Engineer: The target is an XRE family transcriptional regulator: MAKRRPDGPWHQYAREIGASIQRHRIDRGLTQEQVAYAAGLTRYTFQKFEKGESMPETPANPSLRNVMAIAQVLGVTLDELVPQPWPDLRAGLPYPPPPTGGA

The starting design is a 92-residue minibinder: MSEVERTYYRMLREILPLVRRFIRAARRGSKEAKEVAEEIIALARKYKAYFEREGFEQAVDFLNDVIQVAGAGSLEFMEDIERKIKYVRRLQ

The predicted pose of the binder on its target:
Amino acid sequence: MAKRRPDGPWHQYAREIGASIQRHRIDRGLTQEQVAYAAGLTRYTFQKFEKGESMPETPANPSLRNVMAIAQVLGVTLDELVPQPWPDLRAGLPYPPPPTGGA
Amino acid sequence: MSEVERTYYRMLREILPLVRRFIRAARRGSKEAKEVAEEIIALARKYKAYFEREGFEQAVDFLNDVIQVAGAGSLEFMEDIERKIKYVRRLQ
């Protein structure tokens, strides 16, 4: 039923960031290469950011510098690129919470 | 231009012929592509060590991409590497 436990809420949100980057890029009629090179990246790295995975089952974690550069290229604010709600990233237990009640 | 920046452009000049050789070999399906990829990785690791010491993160990130792409033997992304190098050199 459940697969191996992923990196919880960050893994899911990394995909949401990637989808946000892609949506803003497509809205501007830009290719991955155009955005990547303008942001100082290879297309190889940029496509991983859009997927939300750096390797299979490993969430992407673009640096703040990279996210800022992409936002500048796309002409959007960080709030537009990395929208609320954010997952709770403070040191905490894996999600979802343990079930309550017995079997 | 700083010595680190001069080294960066020297690295691009040295890697580009190997990238092109990989692309030609890979398009032909030649076993040479794997041998060239190993040469690319060796050169990239040498320069990566230098740029890590100098704190030039963008060069380190680029060389990590080169190492991963060459290790995967990806023609498509090696062609991306070639275009990225040309793009950077035109800004100079």

Where do they meet?

Analyst: Binder helices 3 and 4 lie against the target's stretch from E33 to K48, mostly helical with a short loop around L41, and reach target R65. All structures and binding outcomes here are computed predictions, not measurements. Each round is compared with the parent, the best design so far.

Engineer: The first round pairs F77->V with I81->F, both in helix 4. Binder F77 rests against target R43, Y44 and Q47, while I81 grazes target T42. What happens?

Analyst: Predicted binding is much weaker, and the binder has no reliable placement. Lost aromatic packing at 77 or crowding at 81 could be responsible; this round cannot separate them.

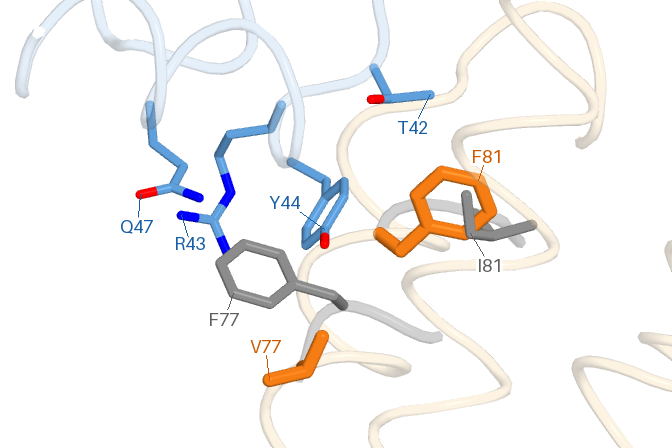
F77->V and I81->F overlaid on the parent's pose, with old side chains gray, new ones orange, and target T42, R43, Y44 and Q47 blue. Here and below, any dashes link polar atoms that lie close in one sampled model; a bond that most other predictions lack is treated as absent in the text.

Engineer: What about F77->K alone, against that same patch?

Analyst: It is a far poorer predicted binder, with no dependable pose. Lysine probably cannot replace the ring's broad surface, and it brings positive charge near target R43.

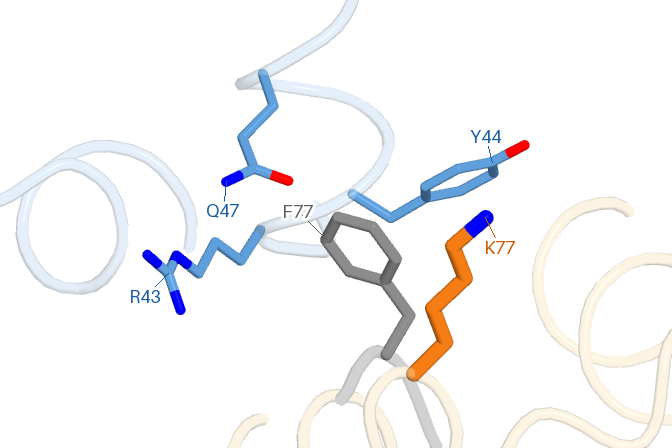
F77->K beside target R43, Y44 and Q47.

Engineer: Next door, binder E76 forms a salt bridge with target R43. How does E76->Y fare?

Analyst: It is far inferior by the score, and its docking is uncertain. Tyrosine is neutral, so the likely cost is the lost charge pairing.

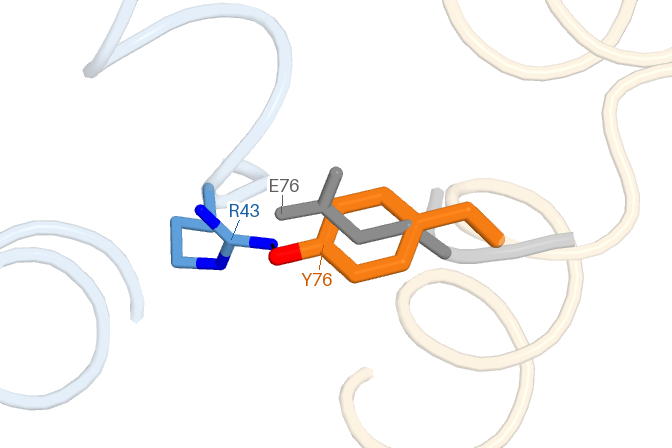
E76->Y beside target R43.

Engineer: Further along helix 4, Y87 leans on target Y37. What does Y87->M do?

Analyst: Predicted binding becomes much weaker, and no clear complex emerges. A flexible methionine may be a poor substitute for one ring lying against another.

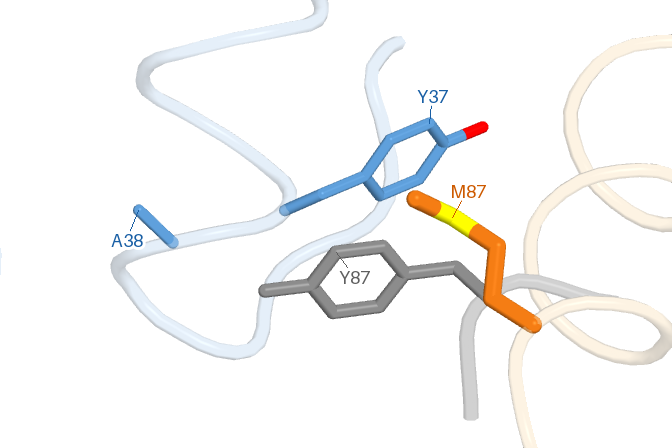
Y87->M with target Y37 and A38.

Engineer: Binder D61, in helix 3, has no consistent contact with the target. And D61->E?

Analyst: Predicted binding is stronger, and this becomes the parent. E61 brushes target L41, S63, R65 and N66. The extra methylene plausibly carries the same negative charge closer to this largely polar patch.

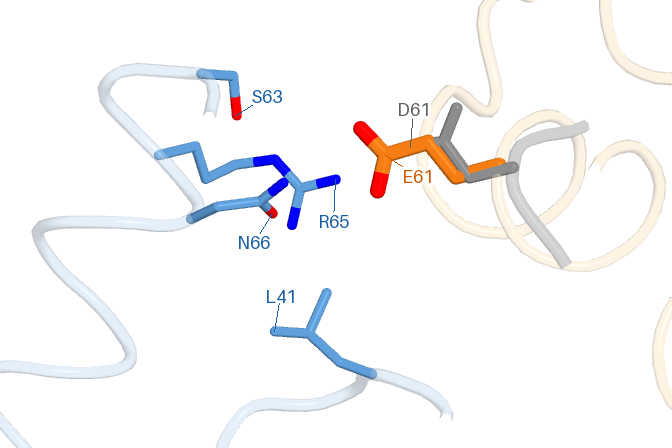
D61->E with target L41, S63, R65 and N66.

Engineer: Now E61->N comes with F77->G. E61 has those light contacts, and in this parent F77 sits against target Y44 and Q47.

Analyst: The pair makes a much poorer predicted binder that cannot be placed with confidence. Glycine removes the ring and tends to loosen helices, while asparagine gives up reach and charge. Either change could contribute.

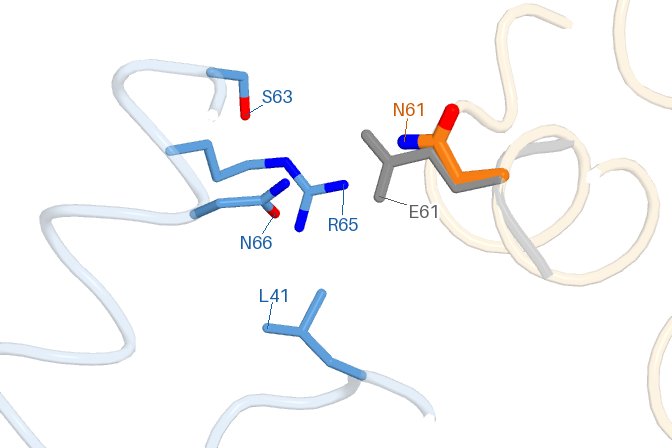
E61->N overlaid on the parent's pose, with target L41, S63, R65 and N66.

Engineer: What if Y87->L replaces the binder ring that meets target Y37?

Analyst: By the score it is far inferior, with no trustworthy pose. Taken with methionine, this suggests that hydrophobicity alone is not enough, and that tyrosine's shape or hydroxyl matters.

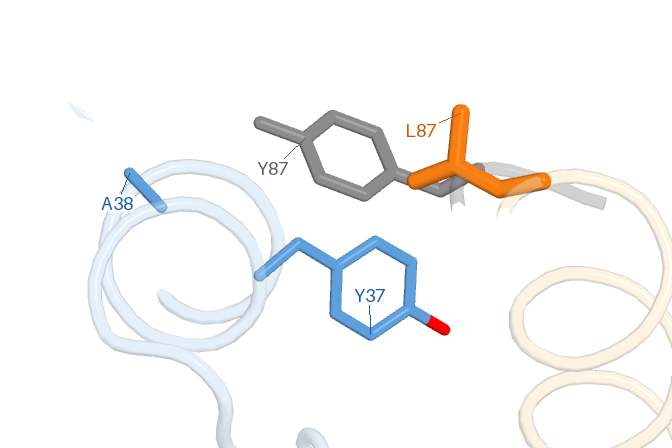
Y87->L with target Y37 and A38.

Engineer: Next are Y9->L in binder helix 1 and F56->D in a binder loop. Neither old residue keeps contact with the target.

Analyst: Together they give a better predicted binder, and both are carried forward. The new residues make no steady target contact either, but binder E61 gains a hydrogen bond to target N66. A small adjustment of helix 3 is possible, though the contacts do not reveal the cause or which change matters.

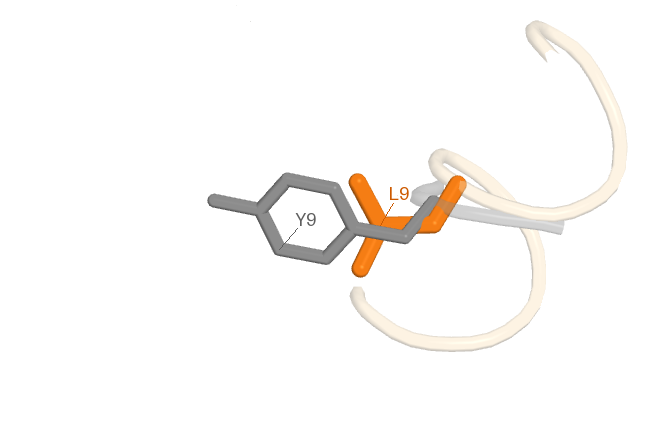
Y9->L, with no target residue near enough to draw.

Engineer: Binder D65, in helix 3, hydrogen bonds to target T42 and T45 and nestles against T42 and Y44. What follows from D65->P?

Analyst: Much weaker predicted binding, and no settled arrangement of the chains. Proline removes the hydrogen-bonding carboxylate and may also distort the helix.

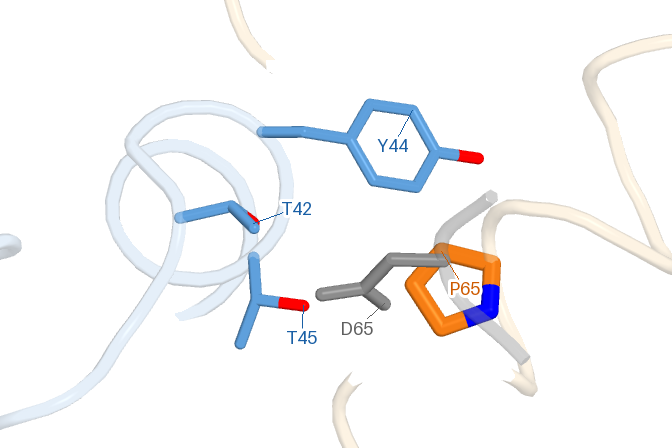
D65->P overlaid on the parent's pose, with target T42, Y44 and T45.

Engineer: And D65->S, facing the same threonines?

Analyst: That is also a far poorer predicted binder, without a reliable pose. Helix distortion by proline is therefore unlikely to be the whole story. The site seems to need aspartate's charge or reach, which a small hydroxyl does not supply.

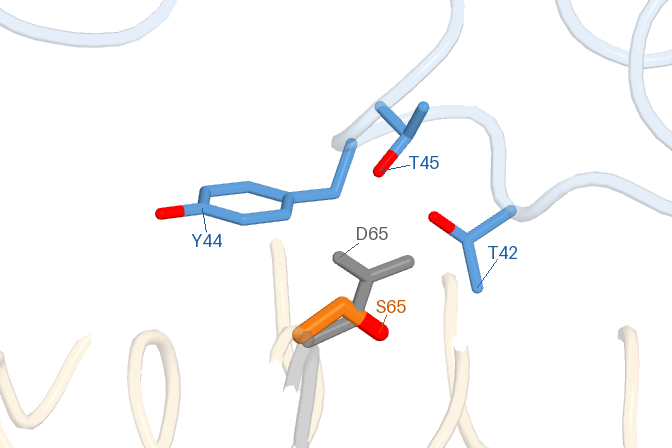
D65->S overlaid on the parent's pose, with target T42, Y44 and T45.

Engineer: Binder E61 now hydrogen bonds to target N66. How does E61->A compare?

Analyst: It is far inferior by the score. A61 holds no steady contact, although binder D80 gains packing against target Y37. Losing the polar link to N66 is the likely cost.

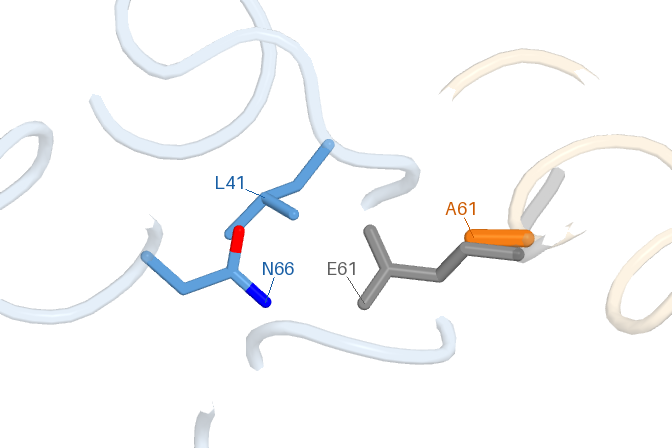
E61->A with target L41 and N66.

Engineer: What about E61->S, replacing that same partner of target N66?

Analyst: Predicted binding is weaker, though the drop is smaller than with alanine. S61 has no lasting contact, probably being too short, while binder I81 settles against target T42. The contacts do not clearly explain why serine costs less.

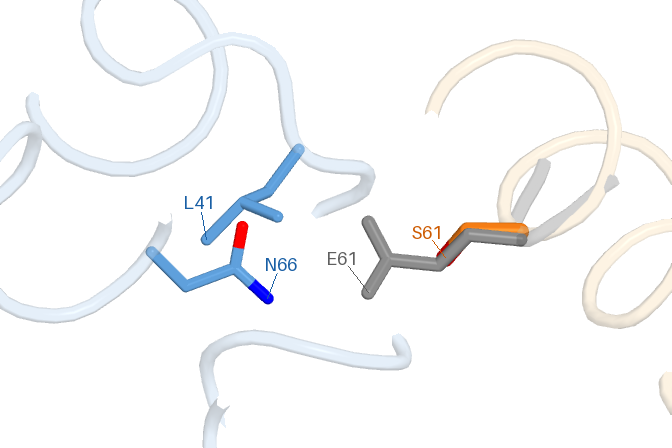
E61->S with target L41 and N66.

Engineer: Back in helix 4, F77 lies against target Y44 and Q47. What does F77->I give?

Analyst: A much poorer predicted binder, whose position on the target is unresolved. Isoleucine is hydrophobic and adds no charge, so the flat ring itself appears important.

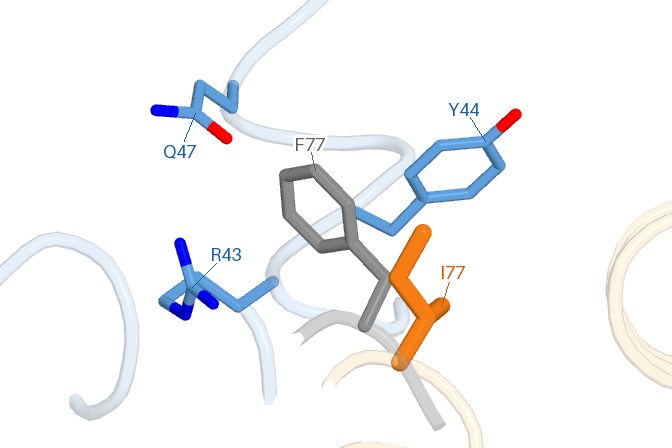
F77->I beside target R43, Y44 and Q47.

Engineer: E61->K and E76->K come together. The binder's glutamates bond to target N66 and pair with target R43, respectively.

Analyst: Predicted binding is far weaker, with no convincing pose. The lysines could be repelled by target R65 and R43, but their separate effects are unknown.

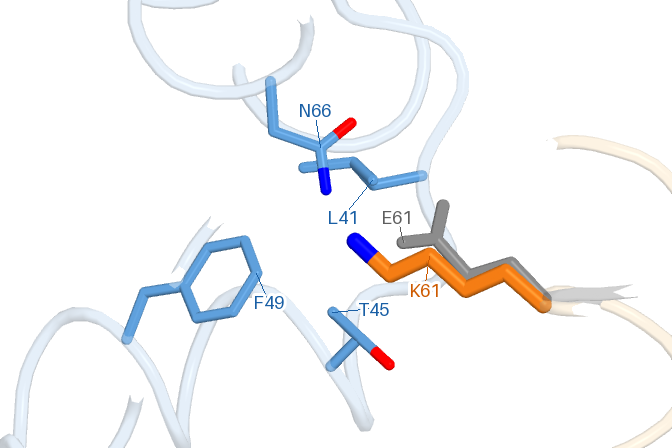
E61->K overlaid on the parent's pose, with target L41, T45, F49 and N66.

Engineer: Binder K84, in helix 4, has a backbone hydrogen bond to target Y37 and lies along Y37, L41 and T42. What about K84->F?

Analyst: It is superior by the score and becomes the parent. F84 keeps those contacts and adds target G40. The lysine showed no salt bridge, so a ring probably covers this uncharged surface more fully at little cost.

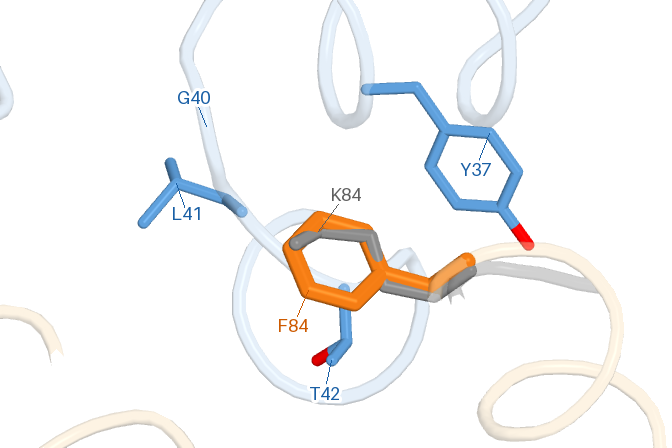
K84->F with target Y37, G40, L41 and T42.

Engineer: In helix 3, F62 presses on target T42. How does F62->T turn out?

Analyst: Predicted binding is much weaker. T62 only skims T42, binder D65 loses its hydrogen bond and packing there, and binder Q68 loses its hydrogen bond to target Y44. A new hydrogen bond from binder Q58 to target N66 and a salt bridge from D65 to target K48 do not compensate. The large ring may help seat the whole helix.

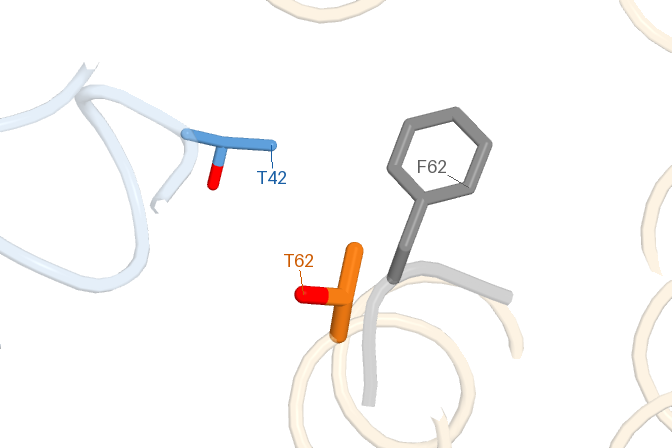
F62->T beside target T42.

Engineer: Binder R83, in helix 4, contacts target E33 and Y37 and forms a salt bridge with E33, while sitting near the like charge of target R43. What does R83->I do?

Analyst: It yields a far poorer predicted binder. I83 retains only the packing against Y37. Binder D80 also loses its hydrogen bond to the backbone of target Y44, and F84 its backbone hydrogen bond to Y37. The salt bridge apparently outweighs any repulsion and may steady the neighboring contacts.

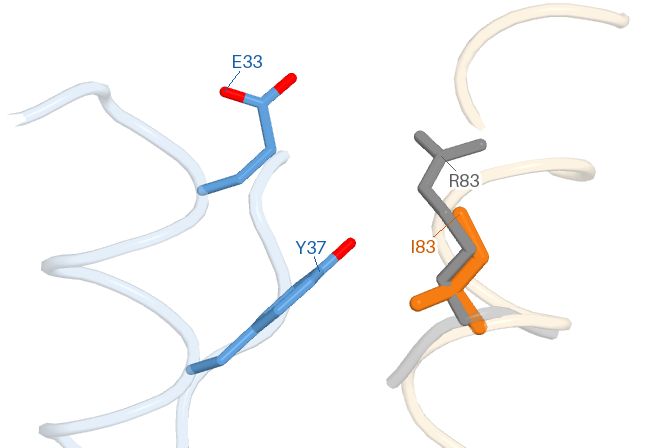
R83->I with target E33 and Y37.

Engineer: Which design comes out best overall?

Analyst: The one carrying Y9->L, F56->D, D61->E and K84->F. Its predicted binding is much stronger than the starting design's, and its interface is modelled with confidence. Its sequence is: MSEVERTYLRMLREILPLVRRFIRAARRGSKEAKEVAEEIIALARKYKAYFEREGDEQAVEFLNDVIQVAGAGSLEFMEDIERFIKYVRRLQ

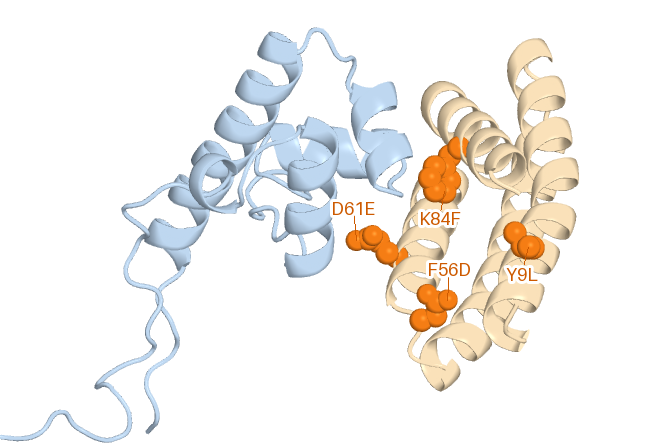
The final complex, with the target pale blue, the binder pale orange, and side chains that differ from the start as orange spheres.

Engineer: So what does this target want from a binder?

Analyst: The predictions favor aromatic packing flanked by well-matched polar groups. The binder's rings are F62 on target T42, F77 on R43, Y44 and Q47, F84 across Y37 and the G40 to T42 loop, and Y87 on Y37. Among charged binder residues, they favor E61 reaching target N66, D65 bonding to T42 and T45, E76 opposite R43, and R83 opposite E33.

Binder D80 also hydrogen bonds to target Y37 and the backbone of R43 and Y44, binder Q68 and V69 meet target Y44, and binder Q58 meets target R65, but no round changes these. L9 and D56, outside the interface, are supported only as a pair.

The predictions argue against giving up the rings at binder positions 62, 77 and 87, even for hydrophobic side chains at the latter two, against shortening 61 or 65, and against removing the complementary charges at 76 and 83.